Designing a minibinder for lamprey fatty acid binding protein 10b

The target is fatty acid binding protein 10b, liver basic, from Petromyzontidae.

Target sequence: MAFNGKWKLISTDNYDEFMKICKFPDDVIAKGRDAVTETTIEQTGDKFVVKAVTNGKEVVNSFTLGQETSLTGTLGTSAKCIAVLEGGKLIYKVDKLTHTQEVKGDELIENVTAGNVTMIRKHKRVA

Starting minibinder: GVVFNDDETFEEQIEKFRNYVSGDDGEITEYILIMFFEQYYGVDPNNPEEVKEGKKEFIRILKKMIAARQ

Backbone model:
């Protein structure tokens, strides 16, 4: 399973432009720019368990490909999406936003597009 | 616009936000808030004081985002 492993965020292209088009406040943008993120992905068949640790805080979400799920944050908030796997690319289907993840060697490449701005997050496999 | 009242629960305030943003760019904003804001500001759900303060901070951010759209 290509996504399985522990991944550390090493770069984020167009972060400021993306956050600004989404109208986030400047202090939120500043805090997120310096965040340290490590993500563990465990795929079993069509089921994914994704654990993200950002600045020492853990969020765990699970979903099954093709089934609508609620992605949940630490405050009990949630957002609905459907994730599908097409040609080795994990696509999170959300209205008005394109969000994809693809493994290329030891890198996990994440594209997030809103309007005409694409943020590119690159992660390196660390386990 | 949307007005958050101090006597509302966190869940009531979130529902107001969801209704406000879904009529505009709402679904994209809600998804991004959950996926990126909470990952950067995450709280320990077993620490009630962190949860309480995190909810206050979350509502403060939503108020700013709503004001920026007006």
């Amino acid at each position: 399973m290509a996504f399985n492993g522990k991944w550390k965020l090493i770069s984020t292209d167009n972060y400021d432009e993306f956050m600004k088009i989404c109208k986030f406040p400047d202090d939120v943008i500043a805090k997120g720019r310096d965040a340290v993120t490590e993500t563990t992905i465990e795929q079993t068949g069509d089921k994914f368990v994704v654990k993200a640790v950002t600045n020492g805080k853990e969020v765990v979400n699970s979903f099954t490909l093709g089934q609508e799920t609620s992605l949940t944050g630490t405050l009990g908030t949630s957002a609905k999406c459907i994730a599908v796997l097409e040609g080795g690319k994990l696509i999170y289907k959300v209205d008005k936003l394109t969000h994809t993840q693809e493994v290329k060697g030891d890198e996990l490449i994440e594209n997030v597009t809103a309007g005409n701005v694409t943020m590119i997050r690159k992660h390196k496999r660390v386990a | 616009g949307v007005v958050f009242n101090d006597d509302e629960t966190f869940e009531e305030q979130i529902e107001k936000f969801r209704n406000y943003v879904s009529g505009d760019d709402g679904e994209i904003t809600e998804y991004i808030l959950i996926m990126f804001f909470e990952q950067y500001y995450g709280v320990d759900p077993n620490n009630p004081e962190e949860v309480k303060e995190g909810k206050k901070e979350f509502i403060r951010i939503l108020k700013k985002m709503i004001a920026a759209r007006q």

All structures and outcomes here come from computational predictions, not measurements.

1. Given E38D+G42N+F58P, the mutant is expected to bind more weakly than the starting design, which remains the current lead. The shorter Asp38 trades a hydrogen bond to target Thr77 for one to the Leu75 backbone, and Asn42 bonds to target Thr74. Pro58 loses the packing of Phe58 on target Thr77. Proline may also strain the binder's third helix, though its effect is not isolated.

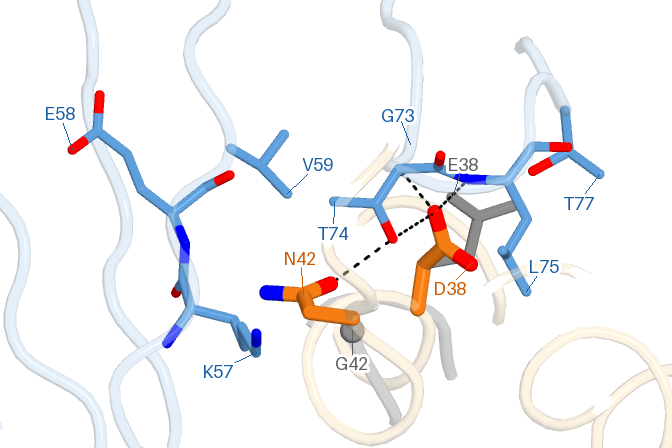
E38D and G42N beside target Lys57, Thr74, Leu75 and Thr77, with old side chains gray, new ones orange and target residues blue. Only one of the repeated predictions is pictured each time, with dashes for its possible hydrogen bonds; the text follows the consensus of the predictions, so the two can differ.

2. For I28M+V43A+R69Y versus the current lead, predicted binding is about the same, so nothing is kept. The longer Met28 retains target Lys96 and Leu97 and reaches Ala114. Ala43 gives up packing on target Thr74 and Leu75, but its backbone still bonds to Thr74. Tyr69 rests on target Lys23, as arginine did. Small gains and losses may cancel.

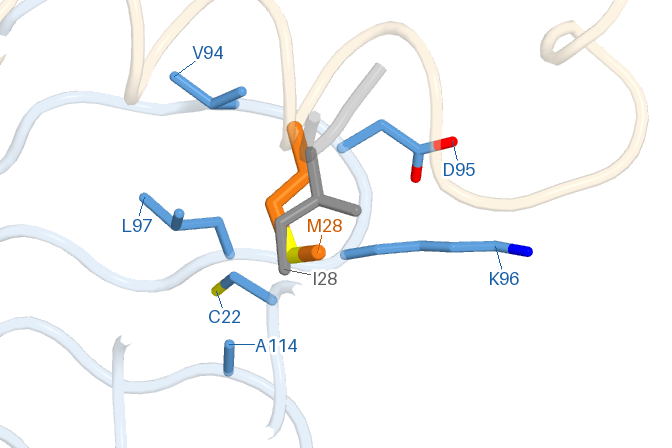
I28M near target Lys96, Leu97 and Ala114.

3. The computed outcome of F36Y+Y41D+I61M is essentially no change, and the lead stands. Tyr36 adds a hydrogen bond to target Glu110 and packing on Met19. Asp41 replaces aromatic packing on target Val28 and Lys31 with a salt bridge to that lysine, while Met61 loses target Pro25. The salt bridge from binder Arg60 to target Asp27 also disappears, so polar contacts are exchanged without net benefit.

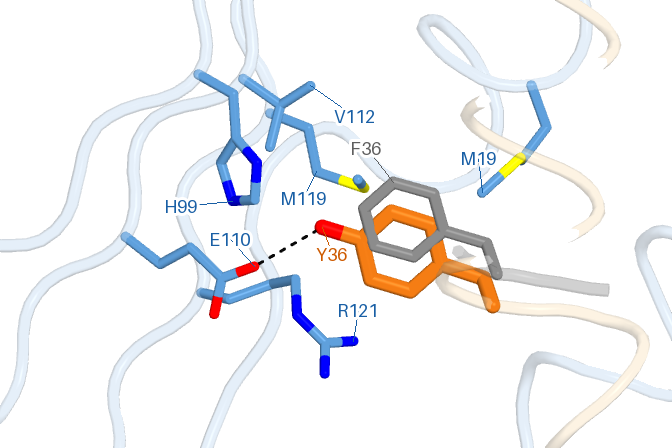
F36Y among target Met19, Glu110, Met119 and Arg121.

4. With D24F+I28T+F58I, modelled binding persists at about the level of the current lead, which stays. Phe24 lies against target Lys96, which the smaller Thr28 no longer reaches. Ile58 only grazes target Leu75 and Thr77, where phenylalanine packed. That ring therefore seems dispensable, at least in this combination.

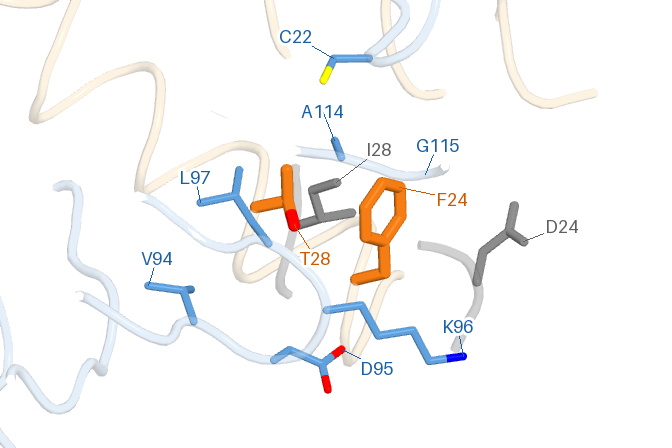
I28T and D24F near target Lys96 and Leu97.

5. Given E30G+F37V+R69A, the mutant is expected to roughly equal the current lead and is not adopted. Binder Glu30 and Phe37 had only marginal contacts to lose, and Val37 now packs on target Phe24. Ala69 lets go of target Lys23. None of the original side chains appears essential in this pose.

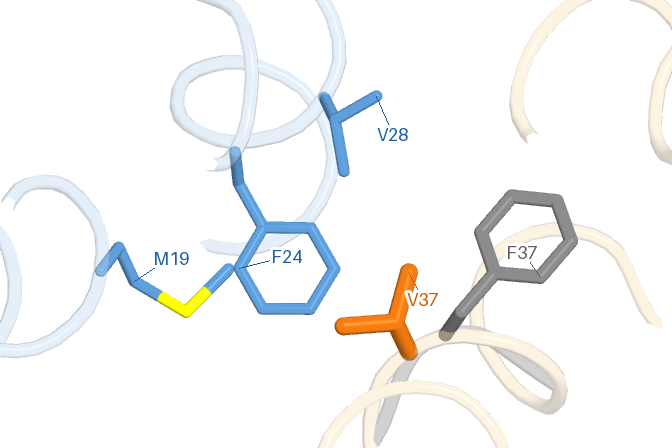
F37V near target Met19, Phe24 and Val28.

6. For V43I+K55F+R60A versus the current lead, the prediction is weaker binding, and the mutant is dropped. In the lead, Val43 fits against target Thr74 and Leu75, Lys55 skims Leu75, and Arg60 pairs with target Asp27. Alanine cannot make that salt bridge, and isoleucine adds bulk. The mutant cannot be placed reliably on the target, however, so contacts cannot identify the cause.

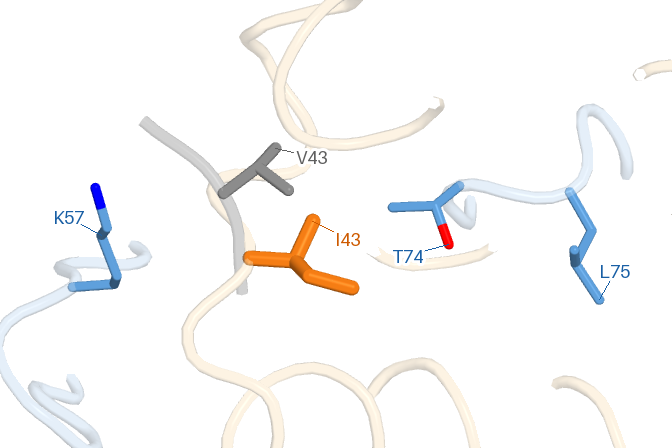
V43I beside target Lys57, Thr74 and Leu75.

7. The modelled outcome of E38D+D44P is no real change, leaving the lead in place. Asp38 loses the glutamate's hydrogen bond to target Thr77 but engages both the backbone and side chain of Thr74. Pro44 packs on target Lys57, which aspartate hardly reached. Tolerance of E38D here suggests that mutant 1 suffers from its other substitutions.

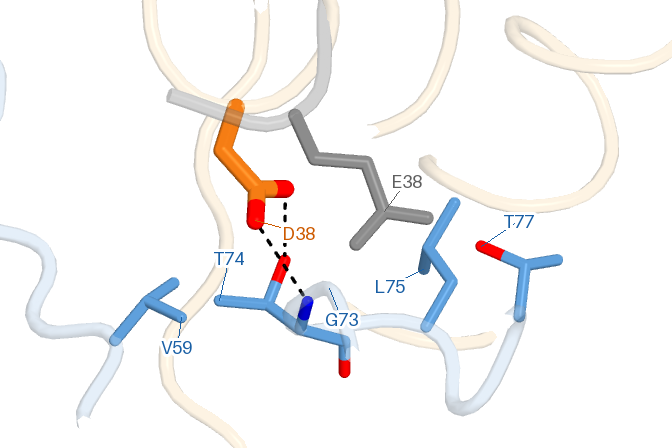
E38D near target Gly73, Thr74 and Thr77.

8. With G42S+R69Y, predicted binding improves, and this mutant becomes the current lead. Gly42 only brushed target Lys57 and Thr74, whereas Ser42 packs on Lys57 and bonds to the backbone of target Thr54. Tyr69 keeps the contact with target Lys23, which binder Ala68 now joins. Since R69Y brought no net gain in mutant 2, the small hydrogen-bonding serine is the likelier contributor, although it is never tested alone.

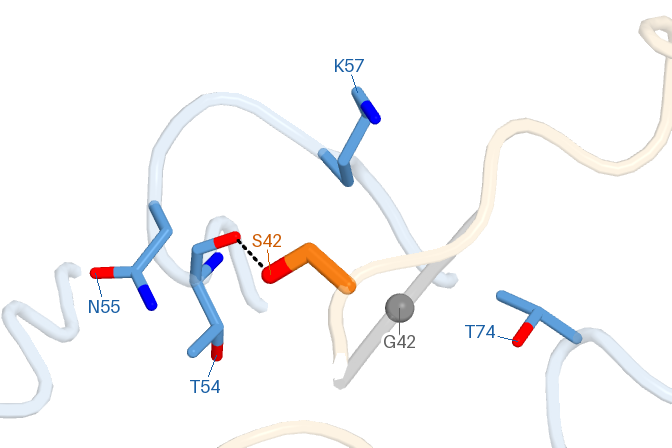
G42S near target Thr54, Lys57 and Thr74.

9. Given E11Q+I28M+I34V, the mutant is expected to surpass the current lead, and it takes over. Glu11 had no stable partner, but the neutral Gln11 bonds to the backbone of target Ser78. Met28 packs on target Lys96, Leu97 and Ala114, where isoleucine made only glancing contact in the preceding lead. Val34 keeps target Thr77, Ser78 and Ala79 and adds Thr72. The whole binder shifts, so the benefit may come from a better overall fit.

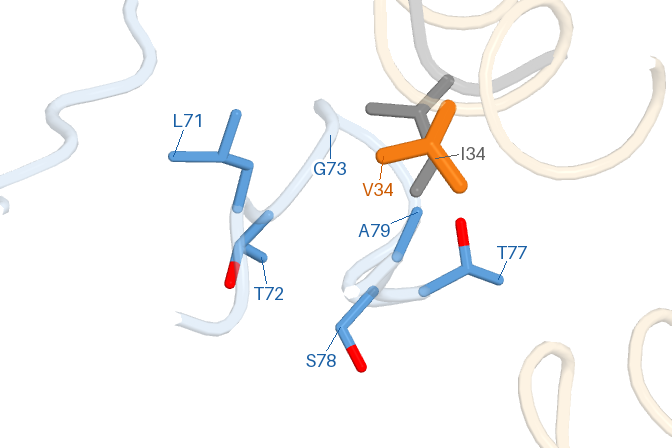
I34V against target Thr72, Thr77, Ser78 and Ala79.

10. For I14V+F36M+R60E versus the current lead, predicted binding is far weaker, and the substitutions are discarded. Val14 still touches target Thr77. Phe36 lay among target His99, Glu110, Val112, Met119 and Arg121, of which Met36 keeps only Met119. Glu60 breaks the salt bridge to target Asp27 and may repel it. Binder Gln11 also loses its bond to target Ser78, leaving several possible causes.

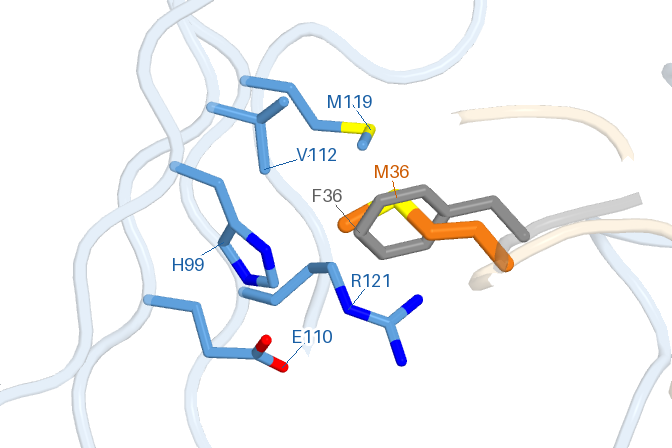
F36M among target His99, Glu110, Val112, Met119 and Arg121.

11. The computed outcome of F10Y+L33K is a large loss, so the lead is retained. Tyr10 bonds to the backbone of target Leu75 in place of the nonpolar packing of Phe10. Lys33 scarcely reaches target Phe24, on which leucine packed, and the bond from binder Gln11 to target Ser78 is lost. Both substitutions put polar groups by hydrophobic surfaces, where shedding water is plausibly costly.

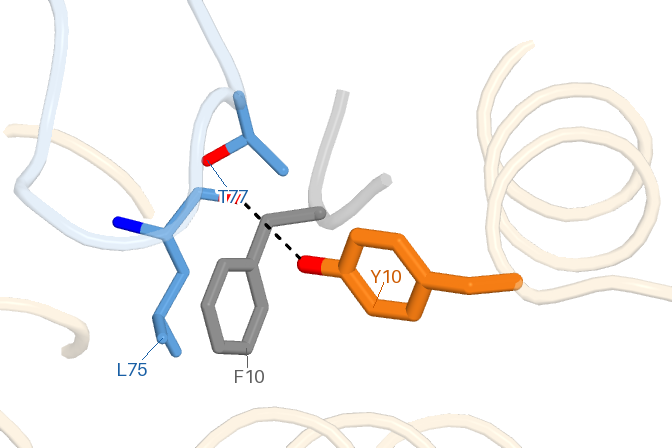
F10Y near target Leu75 and Thr77, with the old binder superimposed on the new pose.

12. With D24E+M35V+F36L, predicted binding stays about the same, and the lead is unchanged. Glu24 loses the salt bridge to target Lys96 and remains near the like-charged Asp95. Val35 preserves packing on target Leu71. Leu36 gives up the broad contacts of phenylalanine and merely grazes target Arg121. Losing those contacts alone therefore seems unlikely to explain mutant 10.

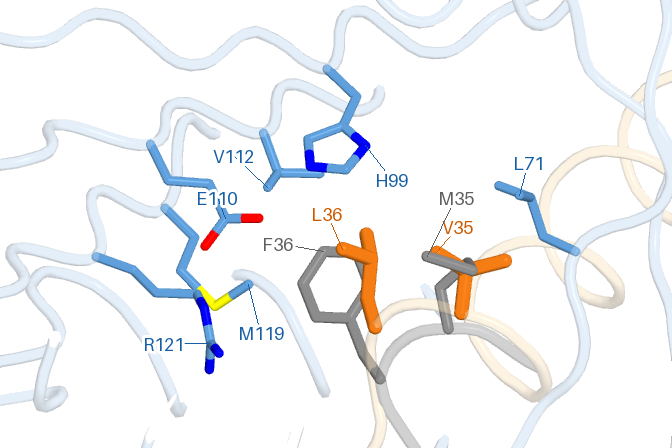
F36L and M35V near target Leu71, His99, Met119 and Arg121.

13. Given F36L+E38P+Y40A, the mutant is expected to outperform the current lead and replaces it. Leu36 now packs on target Phe18. Glu38 hydrogen-bonded to target Thr74, Leu75 and Thr77, whereas Pro38 sits against target Met19, Val28 and Gly32. Ala40 keeps only target Lys31 from the tyrosine's contacts, and binder Phe37 now lies on target Phe24, Thr74 and Leu75. The loop appears to have repacked around nonpolar contacts. As F36L gave no net gain in mutant 12, the benefit probably requires one or both of the other substitutions.

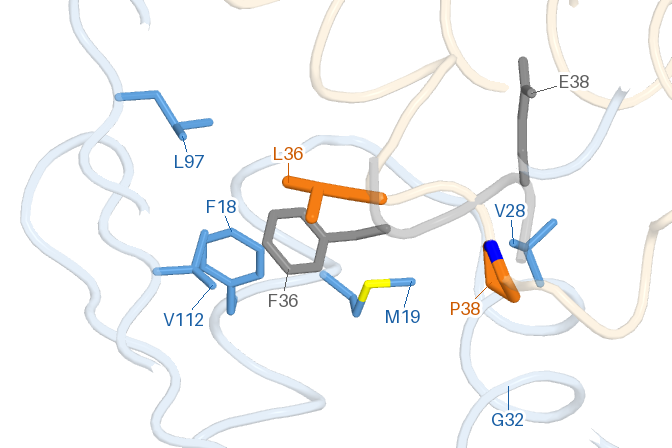
E38P and F36L near target Phe18, Met19, Val28 and Gly32, with the old binder superimposed on the new pose.

14. For E30V+F37M versus the current lead, modelled binding is much weaker, and neither substitution is kept. Binder position 30 is peripheral before and after. Met37 retains target Phe24 but loses packing on Thr74 and Leu75 and the backbone hydrogen bond to Thr74. Although replaceable in mutant 5, the Phe37 ring seems to matter now that it bridges these surfaces.

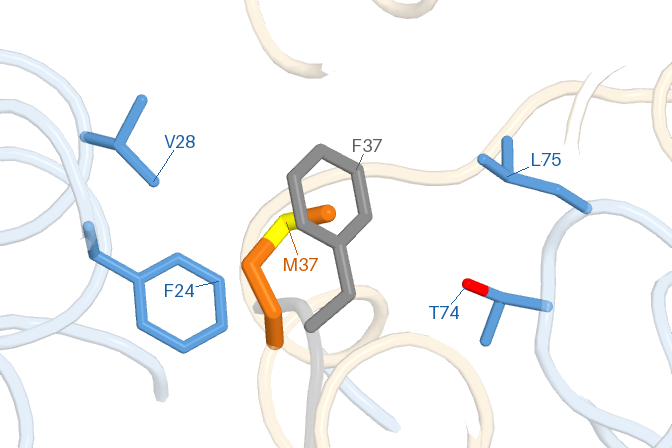
F37M near target Phe24, Thr74 and Leu75.

15. The predicted outcome of Y41Q+V43I is a large loss, and the lead holds. Gln41 touches target Thr54, abandoning the tyrosine's packing on Val28 and Lys31. Ile43 reaches target Leu75 where valine had no lasting contact, while binder Val34 loses its backbone bond to target Thr74. V43I also occurs in the weaker mutant 6, and Tyr41 was replaceable in mutant 3, which casts suspicion on the isoleucine without isolating it.

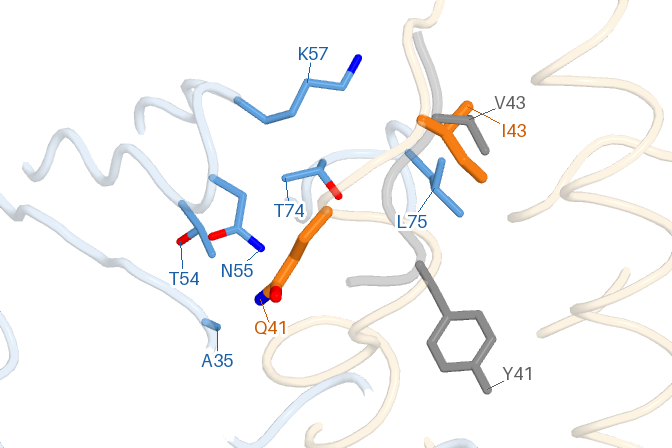
Y41Q and V43I near target Thr54, Thr74 and Leu75, with the old binder superimposed on the new pose.

16. With E27P+V34T+F37D, predicted binding deteriorates sharply, so the current lead remains. Pro27 largely withdraws from target Val94 and Asp95, losing the glutamate's bond to the Asp95 backbone. Thr34 bonds to target Thr77 but forfeits the backbone bond to Thr74 and packing on Ser78 and Ala79. Asp37 loses target Phe24, Thr74 and Leu75. A small charged side chain is probably a poor stand-in for that ring, consistent with mutant 14.

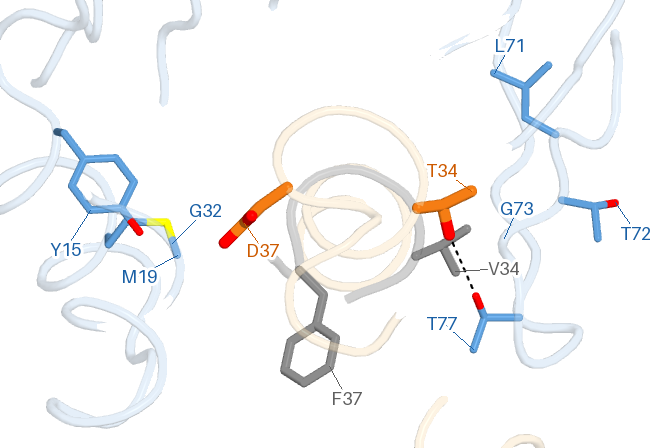
V34T and F37D near target Tyr15, Met19, Thr72 and Thr77.

The best design overall is mutant 13, carrying E11Q+I28M+I34V+F36L+E38P+Y40A+G42S+R69Y. It is predicted to bind far better than the starting design, with a confidently modelled interface.

Final sequence: GVVFNDDETFQEQIEKFRNYVSGDDGEMTEYILVMLFPQAYSVDPNNPEEVKEGKKEFIRILKKMIAAYQ

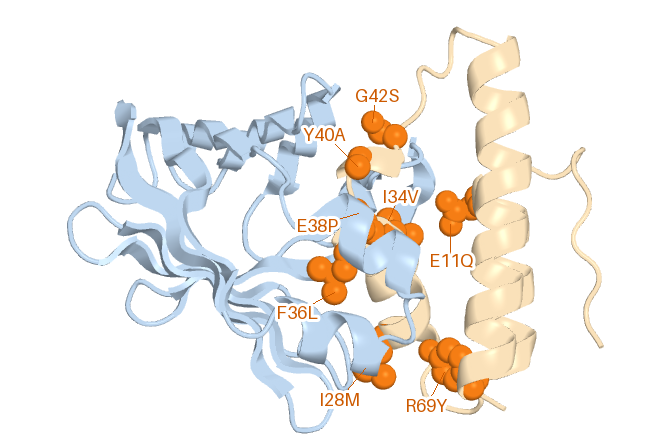
The final complex, with the target pale blue, the binder pale orange and side chains that differ from the start as orange spheres.

Against this target, the predictions favor a largely nonpolar second helix and adjoining loop. Binder Met28, Tyr31 and Ile32 gather around target Leu97, with Tyr31 also hydrogen-bonding to His99. Binder Met35 and Leu36 cover target Leu71 and Phe18. The loop appears best served by an aromatic ring at 37, spanning target Phe24, Thr74 and Leu75, followed by proline at 38 and a small residue at 40.

Along target Thr74 to Ala79, the favored design combines packing from binder Phe10, Ile14 and Val34 with hydrogen bonds to the target backbone from Gln11, Val34 and Phe37. It also keeps a small polar serine at 42. The binder's third helix lays Ile61 and Met65 on target Pro25 and offers positive Arg60 and Lys64 to target Asp27.

The predictions disfavor mutants that add polarity at binder positions 10 and 33, put an acid at 60 or isoleucine at 43, introduce proline at helical positions 27 or 58, or remove Phe37 from the repacked loop. These warnings come from combined substitutions, so each is an inference that depends on the surrounding design.